The starting design is a nanobody aimed at a winged helix-turn-helix domain-containing protein from Nonomuraea ferruginea.

Target sequence: MIDYSSGVPVYRQVAAAIRDDITAGRYRPGAWLPSESQLSQMYEVGRDTVREALAHLRAEGRITTVRKRGSMVATEPTREPHHVPGGARVITRMPTPDERRDPAFRS

Starting nanobody: DVQLQESGGGSVQAGGSLTLSCTASGLTSRNYITGWYRQAPGKERELIATIIWDGYTRYKDSVQGRFIITRDNTGDNTKSTVTLQMNRLKPEDTAVYYCNTMDLEYGEDTWGQGTRVTVSS

In silico complex, binder last:
């Protein structure tokens, strides 16, 4: 839901809403997102706002651009979360055998 | 080979209700969004409601609170029926209504033929 009174830029709210759909599995890894026109209609925002939101998600590594096709959800986090000094989201995956020997990984 | 069959259009007085149905068959994945669009004479086709495969819904502000999109998932995974219950209809709701299925796995859209809704004052 877009909150015009929140002080958060609209494109950031659109990016967050799309990110939430990706995280919830509604847009699956390797799947296409709706087009810019469809997203503009879905969120009732201008095309430029959608483009800014998609650029933000692209910079986060959440989506990639496929020329002449649109935007696709990344199939595997191509950026493993490196150390996260605070505030950043951590992506959890099954550790490899070598990682399981690291005292920082338990389970 | 996704196929969409729409029904439920017609004429109604302002304040009335109609229910549109869209039956999709030939679905090959669960990864899709069903949307209802409408196109009034001389206007561009506009998206008014969506339902994602997991049941999440979104509405255009102009229909929020009046229109309800639902999906019946009874039956096999190759079929789906989506309905749009339209309440408190207004003359400005007069349009041809189209069902669309956005297949997110293959990046393809399928469109219905359209069903006409006329709301007279």

With each chain numbered sequentially, the nanobody's CDR2 gathers Ile52, Trp53, Asp54 and Tyr56 around target Arg26. In CDR3, Leu104 rests against target Tyr27 and forms a backbone hydrogen bond with target Trp32. The framework reaches target Gln41, Met42 and Glu44. All structures and effects on binding here are computed, not measured. Each variant modifies the incumbent, the best design so far.

## Variant 1

What does N31I/L104V/G107T do?

It brings a large predicted loss. Asn31 and Leu104 originally touch target Arg28 and Tyr27, respectively, but the variant cannot be placed reliably, leaving the cause open.

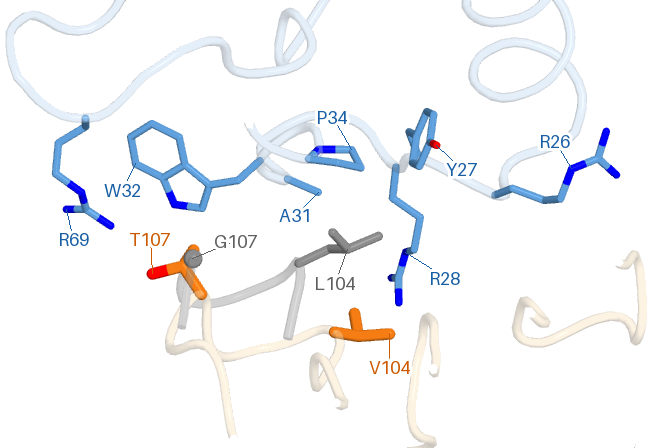
L104V/G107T is overlaid on the earlier pose near target Tyr27 and Trp32, with old side chains gray, new ones orange and target residues blue. Only one of the repeated predictions is pictured each time, with dashes for its possible hydrogen bonds; the discussion ignores those that don't recur across predictions.

## Variant 2

How does D54E/Y56F/L104F fare?

Predicted affinity is far lower. These seemingly mild replacements alter two partners of target Arg26 and one of target Tyr27. No dependable pose emerges to show which matters.

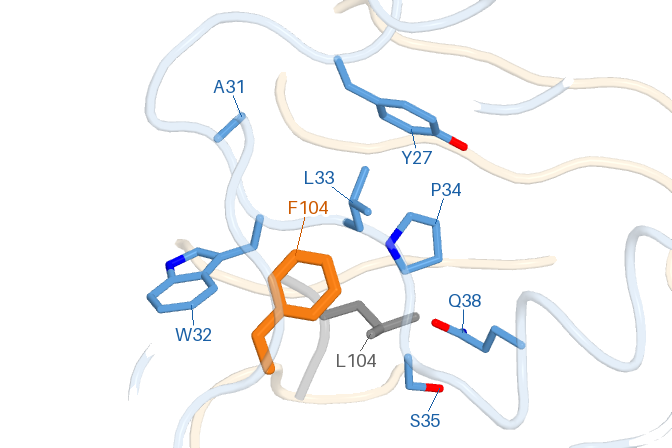
L104F is shown near target Tyr27, Trp32 and Pro34.

## Variant 3

What follows from R30D/W53H/E105D?

A large predicted gain makes this the incumbent. Arg30 has no steady partner, whereas Asp30 forms a salt bridge with target Arg28. His53 keeps tryptophan's contacts with target Arg26 and adds a hydrogen bond to target Arg28. Position 105 stays peripheral. Engaging this basic patch plausibly helps, though no replacement is isolated.

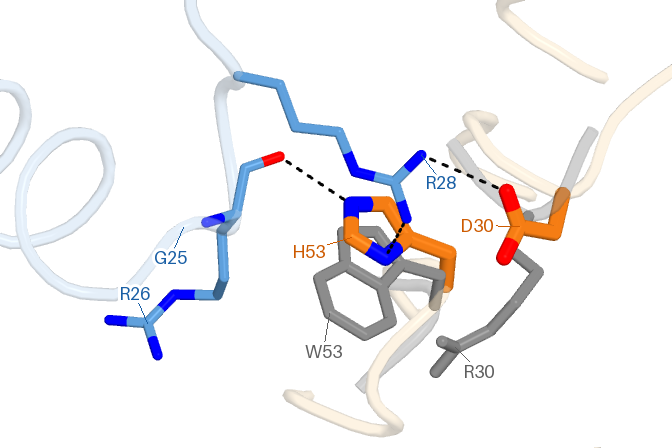
R30D/W53H is shown with target Gly25, Arg26 and Arg28.

## Variant 4

How does Y56W/L104I/D109E compare?

It is far inferior by the score. The original side chains meet target Arg26, Tyr27 and Gln38, respectively. Their shapes may matter, but the new pose is too uncertain to tell.

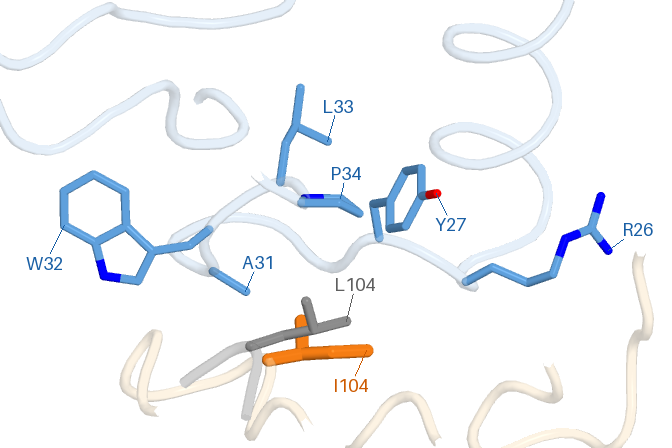
L104I is overlaid on the earlier pose beside target Tyr27 and Trp32.

## Variant 5

What is the effect of I52F/M102L?

Predicted affinity is higher, and both replacements carry forward. Ile52 touches only target Arg26, while the larger phenylalanine ring also reaches target Tyr27 and Met42, perhaps filling the site better. Leu102 retains methionine's contact with target Pro34 but not Gln38. His53 leaves both target arginines for the backbone of target Gly25. Either replacement could be responsible.

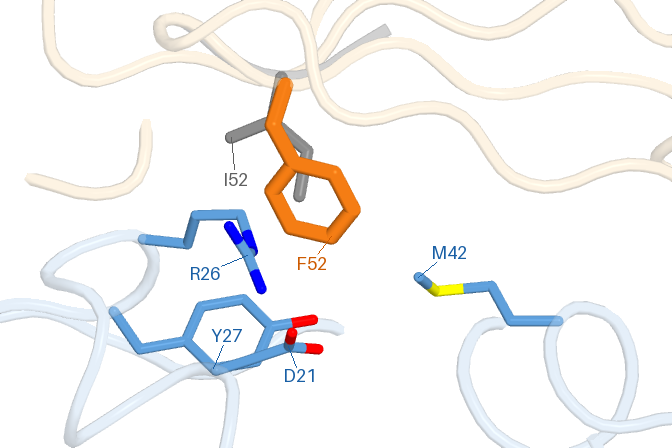
I52F is shown among target Arg26, Tyr27 and Met42.

## Variant 6

What happens with D30N/I33L?

Predicted affinity hardly moves, so the incumbent stays. Leu33, like isoleucine, only grazes target Tyr27 and Pro34. Neutral Asn30 gives up the salt bridge to target Arg28, suggesting that it is dispensable here.

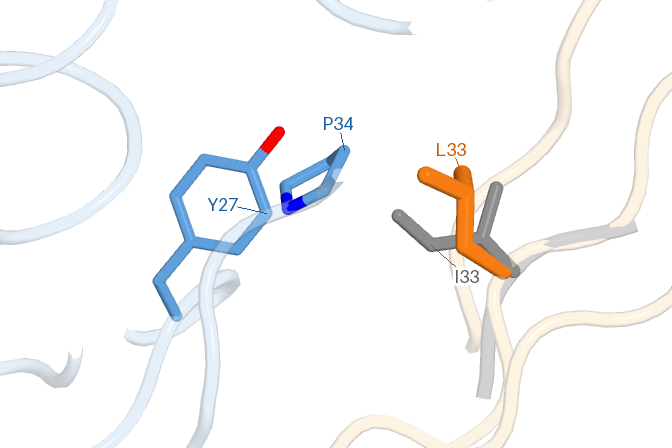
I33L is shown near target Tyr27 and Pro34.

## Variant 7

Where does R58G/L102E/L104I lead?

The predicted effect is strongly negative. Glycine removes Arg58's salt bridge to target Asp21 and its contacts with target Tyr43. The nanobody also sits differently: charged Glu102 meets target Ser35 and Ser37 instead of nonpolar Pro34, and Ile104 meets target Arg69 instead of Tyr27 and Trp32.

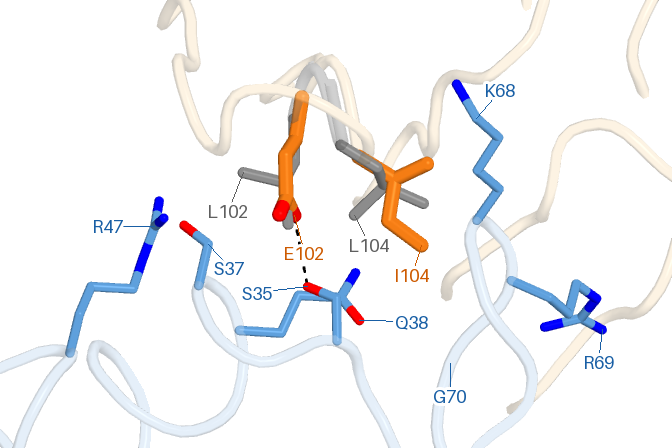
L102E/L104I is shown near target Ser35, Ser37 and Arg69, with the old binder overlaid on the new pose.

## Variant 8

What comes of I33L/F52W/L104D?

The predicted loss is large. Positions 33 and 52 keep their partners, but Asp104 merely leans on target Trp32, losing the backbone bond and the contact with target Tyr27. A short, charged side chain probably suits this aromatic surface poorly.

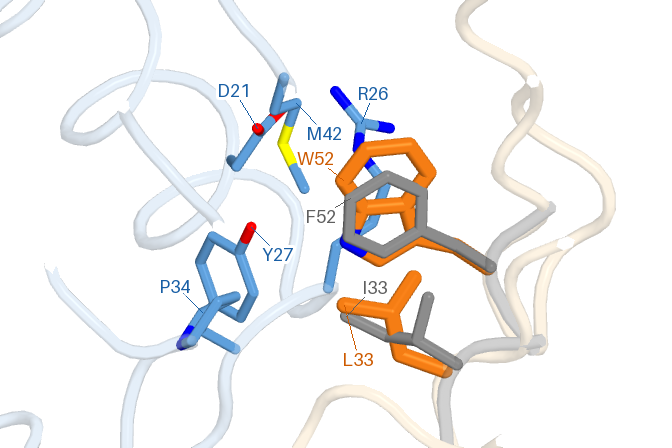
I33L/F52W is shown with target Arg26, Tyr27, Pro34 and Met42.

## Variant 9

How does F52L/L102W/G107S perform?

By the score, it is far inferior. Trp102 adds contact with target Gln38, and Ser107 bonds to the backbone of target Arg69. However, Leu52 and Leu104 both miss target Tyr27, and Asp54 loses its salt bridge to target Arg26. The new contacts apparently cannot compensate.

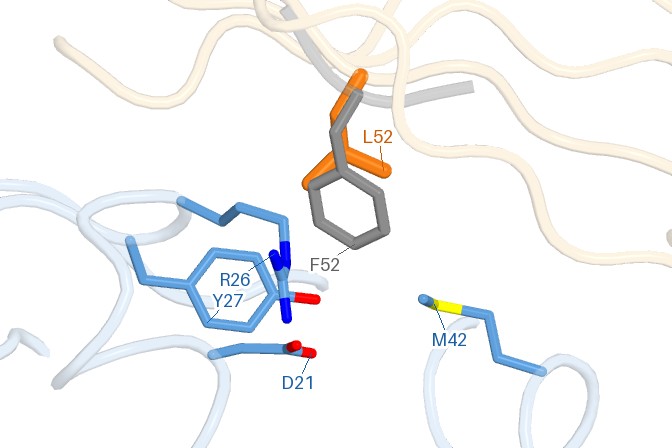
F52L is shown beside target Arg26, Tyr27 and Met42.

## Variant 10

What does D30R/L104I change?

It lowers predicted affinity. Arg30 cannot form aspartate's salt bridge with target Arg28. Ile104 keeps the backbone bond to target Trp32 but lies against target Ala31 rather than Tyr27. Since variant 6 tolerates losing that bridge, isoleucine's different branching or the added positive charge is the likelier cause.

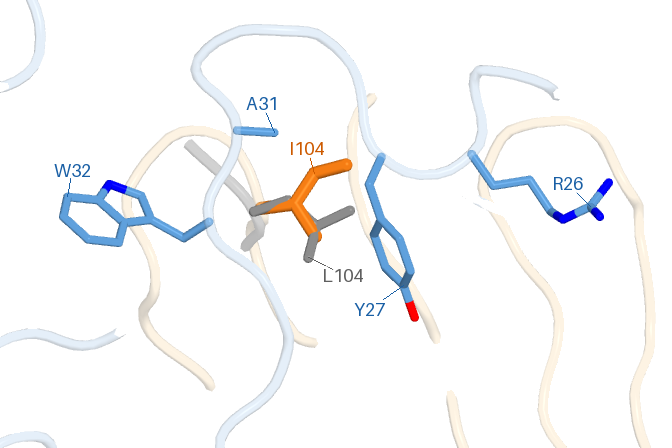
L104I is shown near target Tyr27, Ala31 and Trp32, with the old binder overlaid on the new pose.

## Variant 11

What results from F52D/R58Y/L104W?

Predicted affinity is much lower. An acid replaces the ring beside target Tyr27, target Asp21 loses its positive partner, and position 104 grows bulky. Without a trustworthy pose, these remain only possible causes.

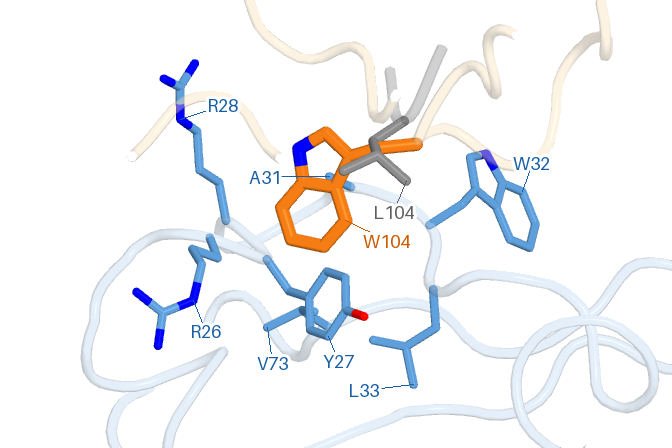
L104W is overlaid on the earlier pose near target Tyr27 and Trp32.

## Variant 12

How does L104R/Y106E turn out?

It gives a large predicted loss. Both positions keep their backbone bonds, to target Trp32 and Arg69. Arg104 even bonds to the backbone of target Arg26, but it leaves target Tyr27 and approaches target Arg28, probably exchanging nonpolar packing for charge repulsion. Lys60 also loses its salt bridge to target Glu44.

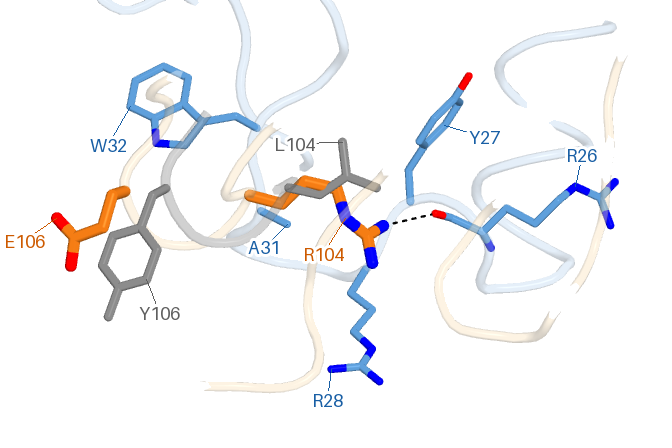
L104R/Y106E is shown with target Arg26, Tyr27, Arg28 and Trp32.

## Variant 13

What about N31D/H53W?

The predicted effect is negative. Position 31 still touches target Arg28, while Trp53 trades histidine's hydrogen bond to target Gly25 for contact with that arginine. Variant 6 loses the same bond without penalty, so the contacts do not fully explain this result.

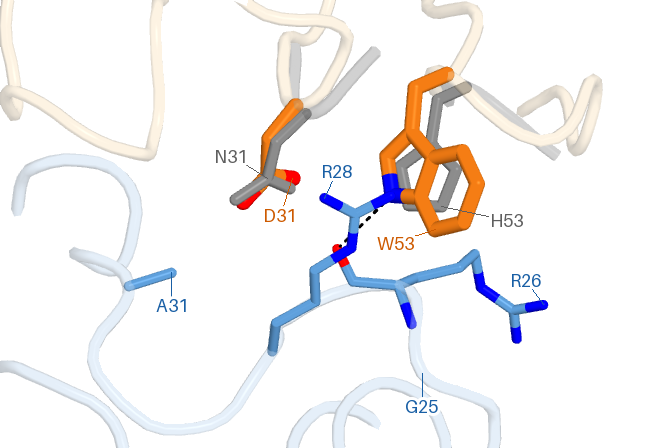
N31D/H53W is shown near target Gly25 and Arg28.

## Variant 14

Where does N31S/F52Y stand?

It is about level by the score and is not kept. Ser31 preserves the contact with target Arg28. Tyr52 leaves target Met42 but still lies against target Arg26 and Tyr27, hydrogen bonding to the latter. Either ring seems acceptable.

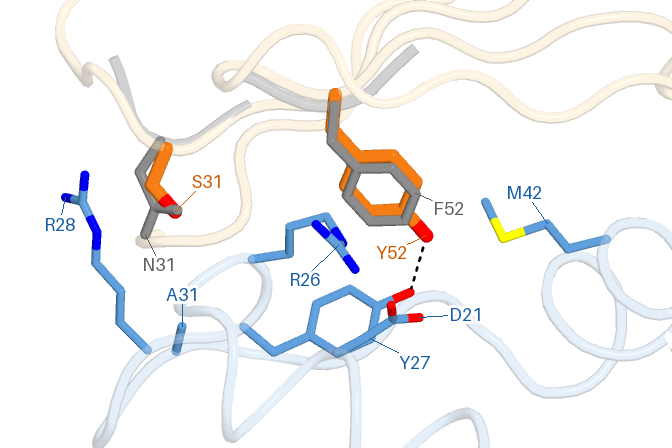
N31S/F52Y is shown with target Arg26, Tyr27 and Arg28.

## Variant 15

What does F52I/R58Y/D105E yield?

The predicted effect is strongly negative. No reliable pose shows what becomes of the old contacts. Ile52 and Glu105 both occur in the starting design, so suspicion falls on replacing Arg58, the partner of target Asp21, although losing the Phe52 ring may contribute.

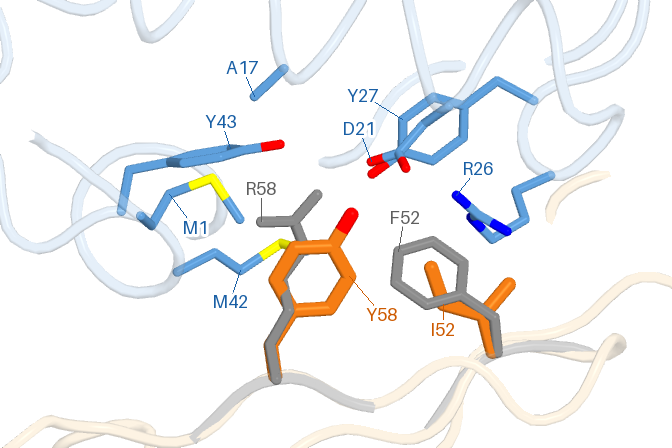
F52I/R58Y is overlaid on the earlier pose near target Asp21, Tyr27 and Tyr43.

## Variant 16

How does Y106F/D109S fare?

Predicted affinity is essentially unchanged, and the incumbent remains. Phe106 keeps the backbone bond to target Arg69, which needs no tyrosine hydroxyl. The shorter Ser109 loses the hydrogen bond to target Gln38, apparently at little cost.

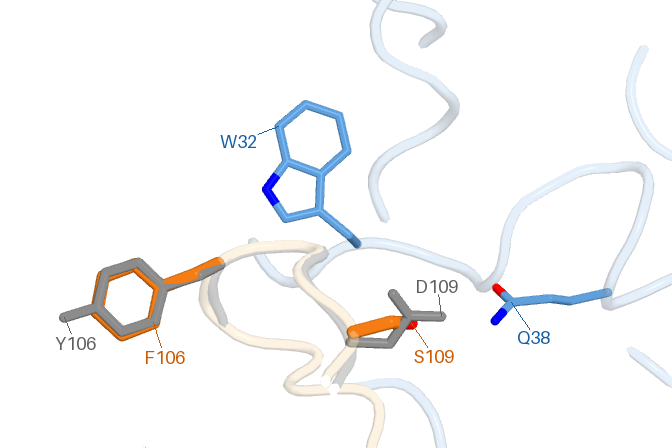
Y106F/D109S is shown beside target Trp32 and Gln38.

## Variant 17

What happens with N31L/I33E?

The result is a predicted loss. Leu31 still touches target Arg28, and Asp105 gains a salt bridge to it. Glu33, however, puts an unpaired charge near target Tyr27, Pro34 and Met42, where shedding water may be costly.

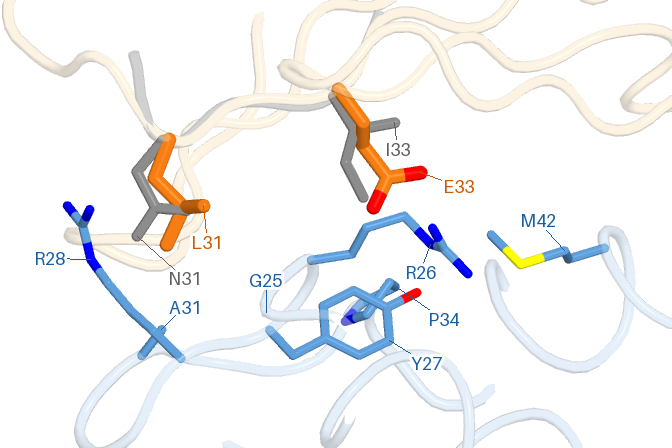
N31L/I33E is shown near target Tyr27, Arg28, Pro34 and Met42.

## Variant 18

How does Y56T/Y106H/D109N compare?

It is superior by the score and becomes the incumbent. Thr56 keeps tyrosine's contact with target Arg26 and adds a hydrogen bond, while His53 regains that arginine's backbone. Asn109 still bonds to target Gln38. His106 loses the bond to target Arg69, Phe52 leaves target Met42, and Arg58 leaves target Tyr43. Better bonding around target Arg26 may outweigh these losses and Arg58's nearby positive charge, but the three replacements cannot be separated.

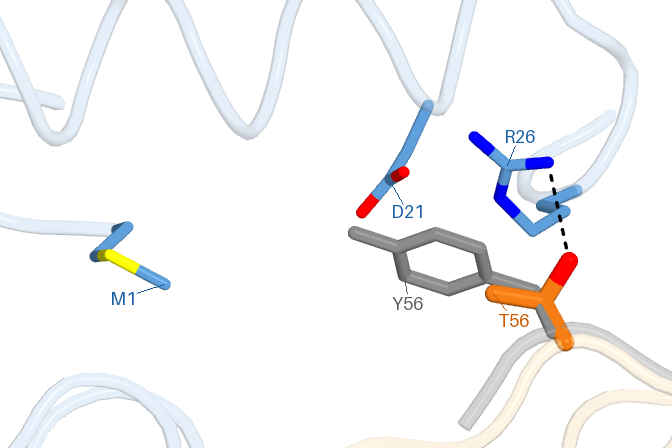
Y56T is shown with target Asp21 and Arg26.

## What the target wants

The best design combines variants 3, 5 and 18 as R30D/I52F/W53H/Y56T/M102L/E105D/Y106H/D109N, with far higher predicted affinity than the start.

Final nanobody: DVQLQESGGGSVQAGGSLTLSCTASGLTSDNYITGWYRQAPGKERELIATIFHDGTTRYKDSVQGRFIITRDNTGDNTKSTVTLQMNRLKPEDTAVYYCNTLDLDHGENTWGQGTRVTVSS

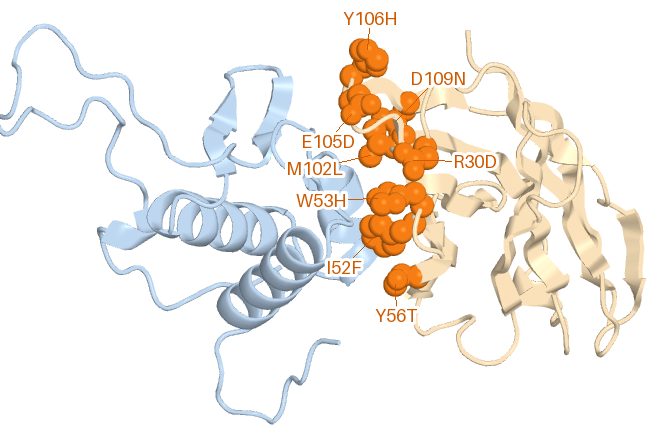
The final complex has the target in pale blue, the binder in pale orange and the changed side chains as orange spheres.

The predictions favor polar partners around target Arg26 and Arg28: Asp or Asn at binder position 30, His53, Asp54 and Thr56. Beside target Tyr27 and Pro34, they favor packing from Phe or Tyr at binder position 52, Leu102 and Leu104, whose backbone also pairs with target Trp32. Every variant replacing Leu104 brings a predicted loss, although none changes it alone.

Arg58 and Lys60 supply positive partners for target Asp21 and Glu44, while Leu47, never varied, covers target Gln41 and Met42. Binder positions 106 and 109 appear more forgiving. The predictions argue against reshaping Leu104, removing Arg58, or putting charges at binder positions 33, 52, 102 and 104.